# Mutating a helical minibinder against a DUF4738 protein

The starting design is a 70-residue helical minibinder that sits against the β-strands of a DUF4738 domain-containing protein from Bacteroidaceae.

Target: MMKNIVYMLACVSVLFLSACSSKSKDGSDMQVLMQDSTEVAGPQRMQVSDVKTTFTYKGKEYRSSVVRQPDESLPVVTDEQGGKFIDNRITLRIMSGGKQVVDKVFTKESFASLVDARFMKYAILEGLVFDQTTPGGMIYAASVCYPQSDLYVPIRLTITADGNISMAKEELMEDYQPDSIR

Starting binder: MSEEERELAAELAEYLVGKNYEAFAEAAREYGASEEQIREFLDFFQERKYEGAFYPAYRYAVHFIESLKQ

Predicted starting complex, target first:
Amino acid sequence: MMKNIVYMLACVSVLFLSACSSKSKDGSDMQVLMQDSTEVAGPQRMQVSDVKTTFTYKGKEYRSSVVRQPDESLPVVTDEQGGKFIDNRITLRIMSGGKQVVDKVFTKESFASLVDARFMKYAILEGLVFDQTTPGGMIYAASVCYPQSDLYVPIRLTITADGNISMAKEELMEDYQPDSIR
Amino acid sequence: MSEEERELAAELAEYLVGKNYEAFAEAAREYGASEEQIREFLDFFQERKYEGAFYPAYRYAVHFIESLKQ
Repeated sequence: MMKNIVYMLACVSVLFLSACSSKSKDGSDMQVLMQDSTEVAGPQRMQVSDVKTTFTYKGKEYRSSVVRQPDESLPVVTDEQGGKFIDNRITLRIMSGGKQVVDKVFTKESFASLVDARFMKYAILEGLVFDQTTPGGMIYAASVCYPQSDLYVPIRLTITADGNISMAKEELMEDYQPDSIR
Repeated sequence: MSEEERELAAELAEYLVGKNYEAFAEAAREYGASEEQIREFLDFFQERKYEGAFYPAYRYAVHFIESLKQ
């Protein structure tokens, strides 16, 4: 159905462009964003997300809970058009064998050493998700991004079985993006 | 992943963030996914409530594409 494809391409393009401009089409909630993005009446916020994941790492079962929620105690982010966005708090809990391996709260400031200060001024903590396991650890992917934008800082968290967390910008650059992340 | 697959993963992630699941399905079909693979992935993704989070959606899109390369 060519109209659906056009919606997707236009929605994607217009979503990123229309974070600051007018829209021509609507096929989902994204079209609402296109119509309202420059004239939002009050602070915008992301939906609360509570994601539970069970996985095996080094022969043991782990249960992971990631809760992202808007936190009005955090500084409101204001974009160049005066749009206001509520930043998020993300709580990561990991259990194994009835024991708490990780219980940590993240805000965008948790990643300040990885994110340029000017970028951080306009960014929110967008998400944190379980990605995969590797010999080096349980991998989570996080994003600090301009609200409603594809401008982001990708962050890899590597968590050991003992609950040690190391963080780095994701290596998405250059010719060394693995063909498979496997 | 090839550069073309990375571009597809980014395209798919944009559809997921925007809740444009029909466009996701159409692009996945063009790449060769079956209707069952598409339905199973979309059910999985929607249960996790990741709309609005591009990079997480991108990671899941990468895994989806890799799952098709049996």

The binder engages through the end of helix 3, the following loop and helix 4. Its Arg48, Lys49 and Tyr50 lie along the target strand bearing Ser49 and Val51. On helix 4, Tyr55 rests against target Ala141, Ser143, Tyr152 and Pro154, while Pro56 and Tyr60 cover target Val129. Farther along, binder Arg59 forms a salt bridge and His63 forms hydrogen bonds with target Asp131.

All structures and binding effects here are computed, and only experiments could confirm them. Each variant is built on, and compared with, the best design so far, called the baseline.

## Lys49→Asn + Tyr60→Phe

Binder Lys49 hydrogen-bonds through its backbone to target Ser49, and Tyr60 lies against target Val129. The pair of mutations is predicted to weaken binding, so the baseline stands. The variant cannot be placed reliably on the target, and either the shorter loop residue or the missing hydroxyl could be responsible.

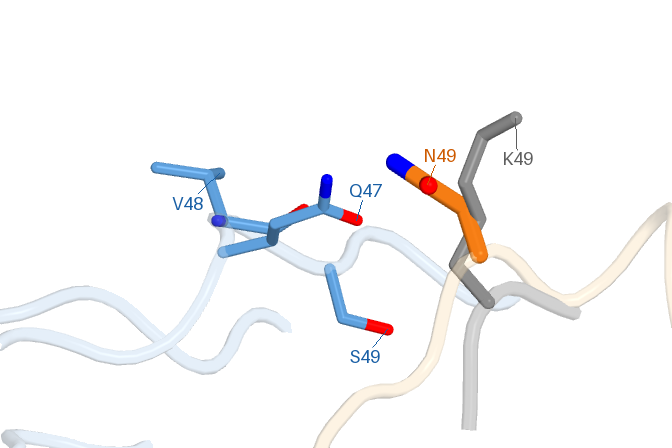
Lys49→Asn overlaid on the baseline near target Gln47, Val48 and Ser49, with the old side chain gray, the new one orange and target residues blue. Here and below, any dashes link polar atoms that lie close in one sampled model; a bond that most other predictions lack is treated as absent in the text.

## Lys49→Asn + Tyr50→Leu + Phe54→Met

The same loop mutation now accompanies two others. Tyr50 touches target Val51 and Val129, while Phe54 leans on target Tyr152 and makes a backbone hydrogen bond to Glu126. This variant is predicted to boost binding and becomes the baseline.

The binder repositions, with Met54 against target Asp150 and Tyr152. Asn49 only grazes target Gln47, Val48, Ser49 and Arg68, and Leu50 just brushes the two valines. Trading rigid rings for smaller, more adaptable side chains may ease the fit, though no single mutation can take the credit.

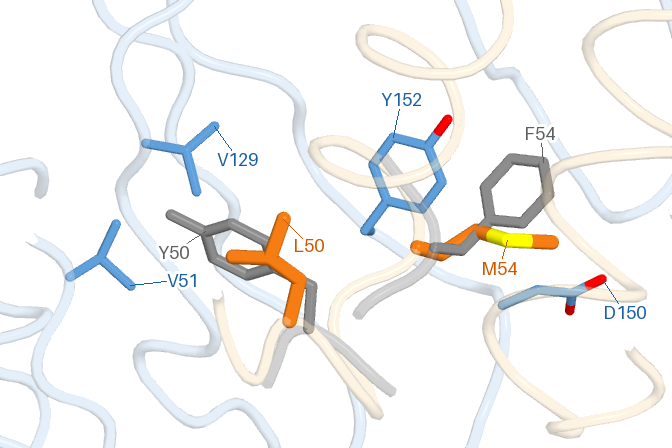
Phe54→Met and Tyr50→Leu in the variant's position, with target Val51, Val129, Asp150 and Tyr152.

## Arg48→Ala + Tyr55→Lys

Binder Arg48 contacts target Val51 and makes a backbone hydrogen bond to Ser49. Tyr55 now rests on target Ala141, Tyr152, Pro154 and Leu172. Replacing both is predicted to diminish binding sharply, and the variant is dropped. No dependable binding arrangement emerges. A charged lysine seems ill suited to that largely nonpolar patch, although the alanine may contribute.

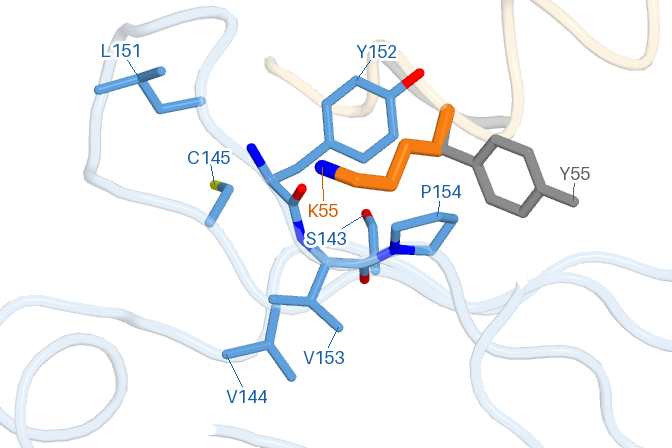
Tyr55→Lys overlaid on the baseline, near target Ser143, Tyr152 and Pro154.

## Glu7→Asp + Tyr55→Glu

Glu7, on binder helix 1, has no persistent target contact, while Tyr55 covers the patch around target Tyr152 and Pro154. Predicted binding weakens greatly, and the baseline is kept. Again the model finds no convincing placement. The likelier cause is position 55, where a carboxylate would have to shed water without replacing the ring's packing.

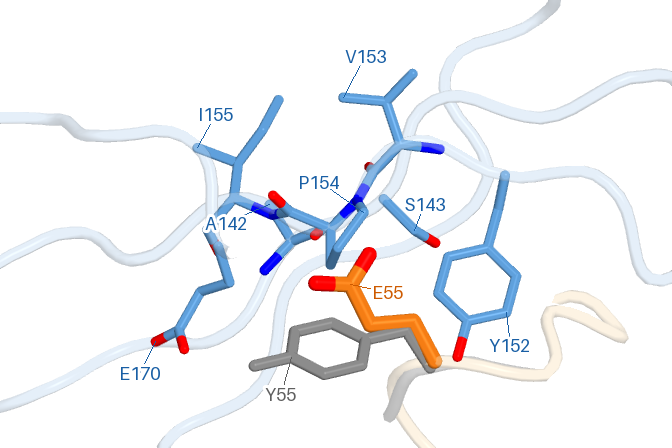
Tyr55→Glu overlaid on the baseline, near target Ser143, Tyr152, Pro154 and Glu170.

## Arg48→Ser

Arg48, at the end of helix 3, lays its side chain on target Val51 and bonds through its backbone to target Ser49. Serine here is predicted to strengthen binding substantially, and is carried forward.

The backbone bond survives as the binder resettles. Binder Phe44 now covers target Val51, Asn49 rests against target Ser49, and Tyr55 regains target Ser143. Removing the long, charged side chain probably lets helix 3 seat better, with a properly hydrophobic partner for the valine.

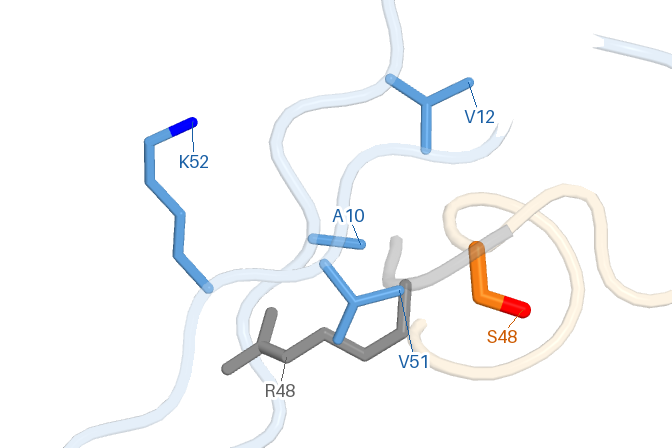
Arg48→Ser, with target Val51 and Lys52 among the residues shown.

## Glu14→Tyr

Glu14 sits on helix 1 without any lasting hold on the target. Tyrosine in its place is predicted to diminish binding and is not kept. The binder moves, but the ring finds no steady partner, so the contacts leave this loss unexplained.

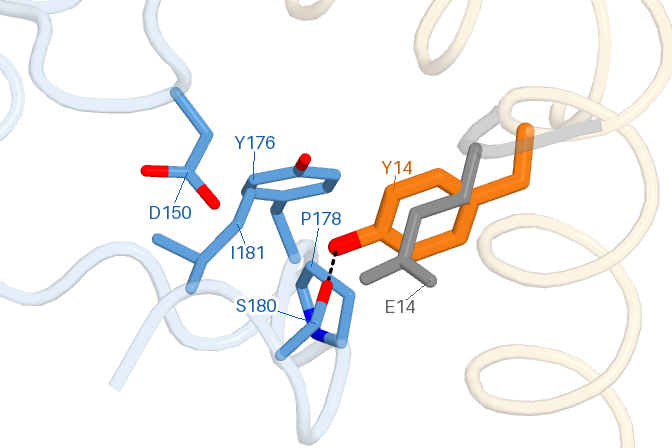
Glu14→Tyr, with target Asp150, Tyr176 and Pro178.

## Ser48→Ala + Asn49→Gly + Tyr60→Met

Ser48 makes the backbone bond to target Ser49, and Tyr60 covers target Val129. Binder Asn49 now touches target Gln47 and Ser49, hydrogen-bonds to the backbone of Val48, and uses its own backbone to bond with Arg68. Together the mutations are predicted to weaken binding severely, leaving the baseline in place.

Ala48 keeps its bond and reaches target Val51, and Met60 still meets Val129, but Gly49 retains only the Arg68 bond. As the binder shifts, Tyr55 trades target Ser143 for Glu170. Losing the asparagine's contacts and loosening the loop is a plausible cause, though the other mutations may share the blame.

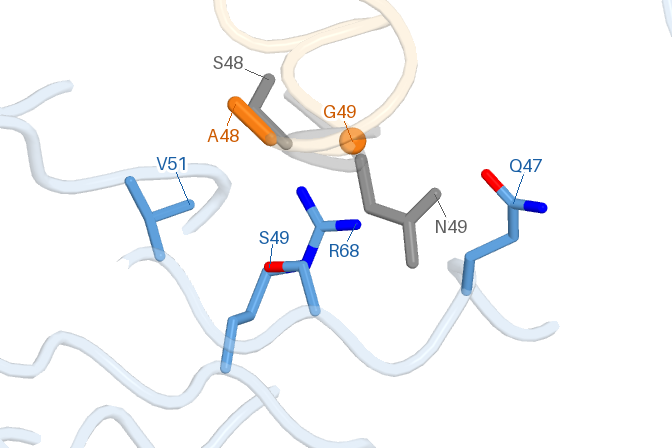
Asn49→Gly and Ser48→Ala in the variant's position, with target Gln47, Ser49, Val51 and Arg68.

## Glu7→Asn + Asp43→Glu

Neither Glu7 on helix 1 nor Asp43 on helix 3 consistently touches the target. Changing both is predicted to boost binding, and this variant becomes the baseline. The binder shifts, yet neither new residue makes a steady contact. The benefit may be indirect, perhaps from removing a negative charge or from glutamate's greater helix propensity.

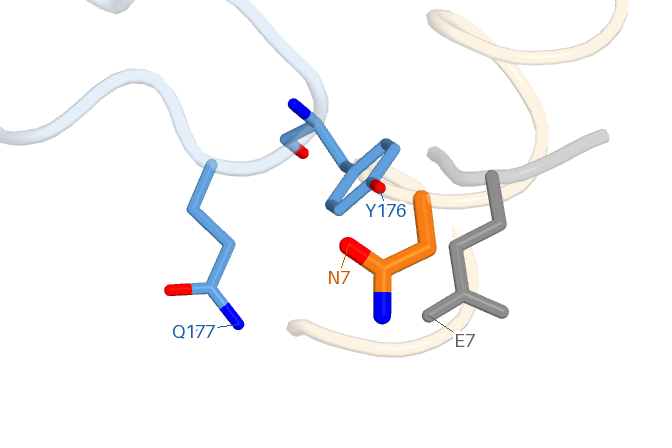
Glu7→Asn, with target Tyr176 and Gln177.

## Asn49→Ser + Tyr55→Lys

Binder Asn49 holds target residues 47 to 49 and Arg68. Tyr55 now nestles among target Ala141, Ala142, Ser143, Tyr152 and Pro154, with its backbone bonded to Glu126. This variant is predicted to diminish binding drastically and is set aside. Its position on the target is uncertain, as with the earlier charged residues at 55, although shortening residue 49 may add to the loss.

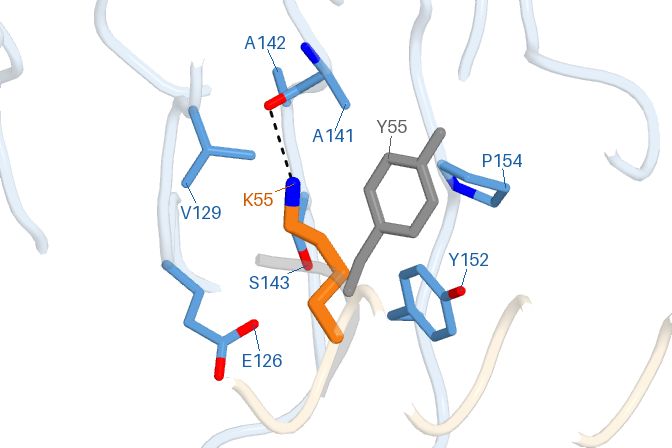
Tyr55→Lys, with target Glu126, Ala141, Ser143, Tyr152 and Pro154.

## Arg6→Ile + Lys19→Tyr

Binder Arg6, on helix 1, and Lys19, in a loop, both lack stable target contacts. The mutations are predicted to weaken binding considerably, and neither is retained.

Ile6 reaches target Asp175 and Tyr176, while Tyr19 finds no partner. In the shifted complex, binder Leu50 and Glu51 pick up target Val129 and Gln47 respectively, but Tyr55 loses target Ala142, Pro56 loses Glu126, and Arg59 loses Ala141. The new contacts apparently fail to pay for unseating helix 4.

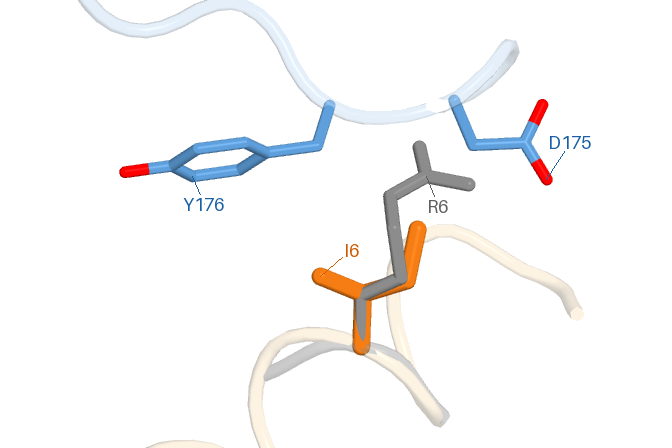
Arg6→Ile in the variant's position, with target Asp175 and Tyr176.

## Glu14→Tyr + Lys19→Gly + Ala23→Glu

None of these binder residues, on helix 1, the next loop and helix 2, steadily engages the target. Predicted binding is essentially unchanged, so the baseline stays. With the binder repositioned, Tyr14 hydrogen-bonds to target Asp150, while Gly19 and Glu23 remain uninvolved. A peripheral hydrogen bond competes with water, which may be why it brings no net gain.

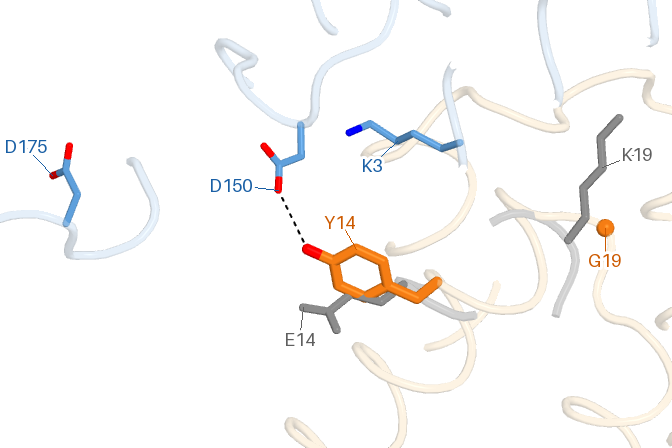
Glu14→Tyr and Lys19→Gly, with target Lys3, Asp150 and Asp175.

## Glu14→Leu + Tyr58→Ile

Like Glu14, binder Tyr58 makes no sustained target contact, although it lies on helix 4. This pair is predicted to diminish binding strongly and is discarded.

Leu14 gains no partner, and Ile58 only skims target Tyr152. Binder Leu50 picks up target Val129, but Met54, Pro56 and Arg59 lose target Asp150, Glu126 and Ala141 respectively. A β-branched isoleucine may disturb helix 4, though its effect cannot be separated from the leucine's.

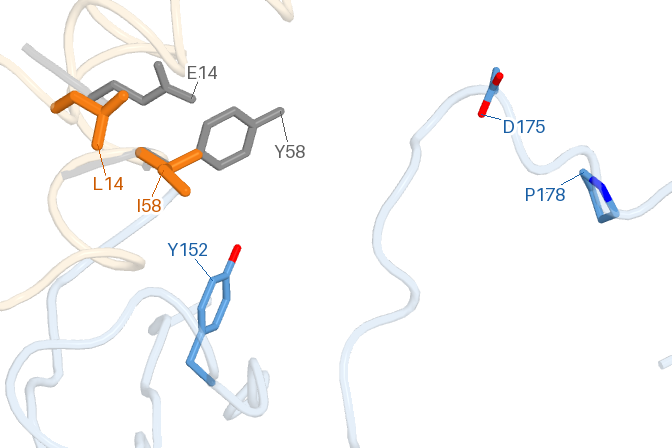
Tyr58→Ile and Glu14→Leu, with target Tyr152, Asp175 and Pro178.

## Glu14→Tyr on the Asn7, Glu43 baseline

Glu14, still without a regular target partner, is again mutated alone. This time the change is predicted to weaken binding markedly, and the baseline holds.

Tyr14 makes no steady contact, so its bond to target Asp150 seems to depend on context. The binder shifts and gains some packing on target Val129 and Asp131, but Phe44 leaves target Val51, Met54 leaves Asp150, and Tyr55 loses its backbone bond to Glu126. How position 14 causes this is unclear.

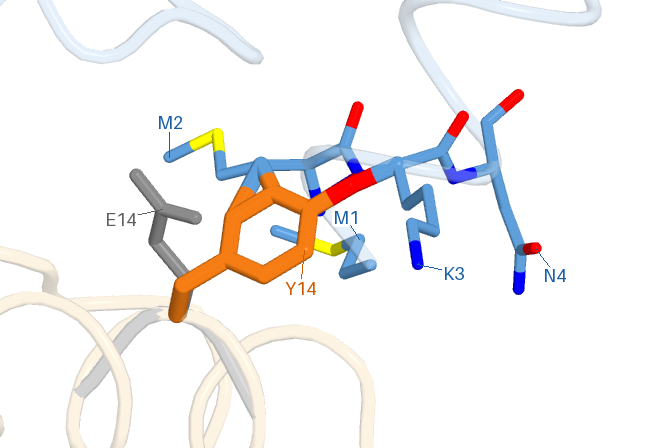
Glu14→Tyr in the variant's position, with target Met1, Met2, Lys3 and Asn4.

## Ala23→Glu

Ala23 lies on binder helix 2, clear of the target. Glutamate is predicted to leave binding about the same and is not adopted. Despite some movement of the binder, it also stays out of contact, consistent with a tolerant position outside the interface.

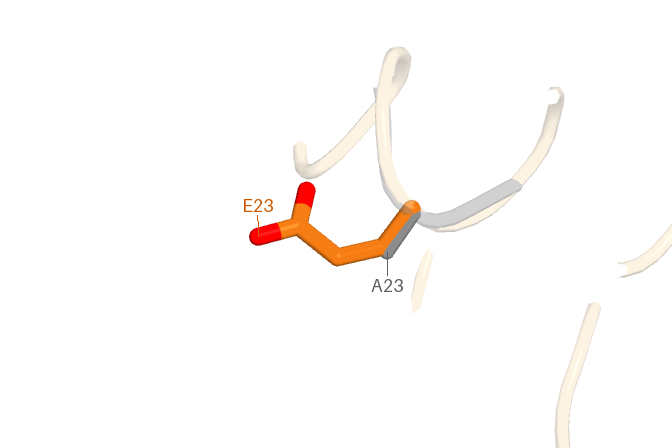
Ala23→Glu, with no target residue close enough to be drawn.

## Asn49→Gln

Binder Asn49 touches target Gln47 and Ser49 and hydrogen-bonds with Val48 and Arg68. Lengthening it by one methylene is predicted to diminish binding, so asparagine stays. Gln49 preserves the packing and the Arg68 bond but loses the bond to the Val48 backbone, suggesting that the amide must sit at asparagine's distance from the loop.

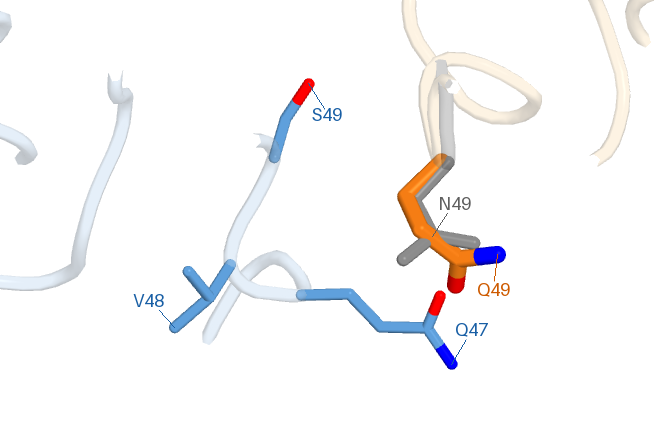
Asn49→Gln in the variant's position, with target Gln47, Val48 and Ser49.

## Tyr55→Phe

Binder Tyr55 spans target residues 141 to 143, Tyr152 and Pro154, with a backbone bond to Glu126. Removing just its hydroxyl is predicted to weaken binding greatly, and tyrosine is retained.

Phe55 keeps target Ala141, Tyr152 and Pro154 but loses Ala142, Ser143 and the Glu126 bond. Binder Arg59 gains a salt bridge to target Glu170, while Asn49 slips off target Ser49 and Pro56 off Glu126. The hydroxyl has no modelled hydrogen bond of its own, so it may instead help fill the site and orient the ring.

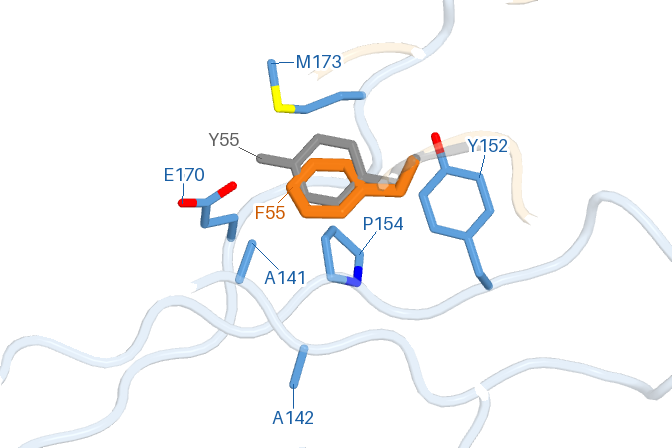
Tyr55→Phe in the variant's position, with target Ala141, Ala142, Tyr152 and Pro154.

## The resulting design

The best design carries Glu7→Asn + Asp43→Glu + Arg48→Ser + Lys49→Asn + Tyr50→Leu + Phe54→Met. It is predicted to bind far more strongly than the starting design, with a confidently modelled interface.

Final binder: MSEEERNLAAELAEYLVGKNYEAFAEAAREYGASEEQIREFLEFFQESNLEGAMYPAYRYAVHFIESLKQ

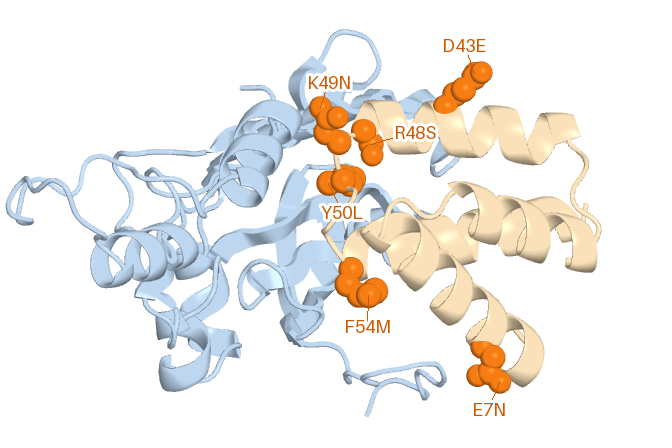
The final complex, with the target pale blue, the binder pale orange and the mutated side chains as orange spheres.

## What this target wants

The predictions favor tyrosine at binder position 55, set among target residues 141 to 143, Tyr152 and Pro154. Phenylalanine falls well short, as does every variant with a charge there. Along the neighboring strand edge, they favor a small serine at 48, which leaves target Val51 to Phe44, and an asparagine at 49 to reach the target's Val48 backbone.

Helix 4 supplies most of the remaining interface, though these positions are not tested singly. Met54 meets target Asp150 and Tyr152, Pro56 lies on Glu126 and Gly127, Tyr60 covers Val129, and Arg59 and His63 offer polar partners to Asp131. Both variants replacing Tyr60 fare worse, which argues for keeping it.

The predictions discourage adding hydrophobic or aromatic residues at peripheral binder positions such as 6, 14 and 19. Those variants are neutral at best, and several pull helix 4 away from its contacts on the target's strands.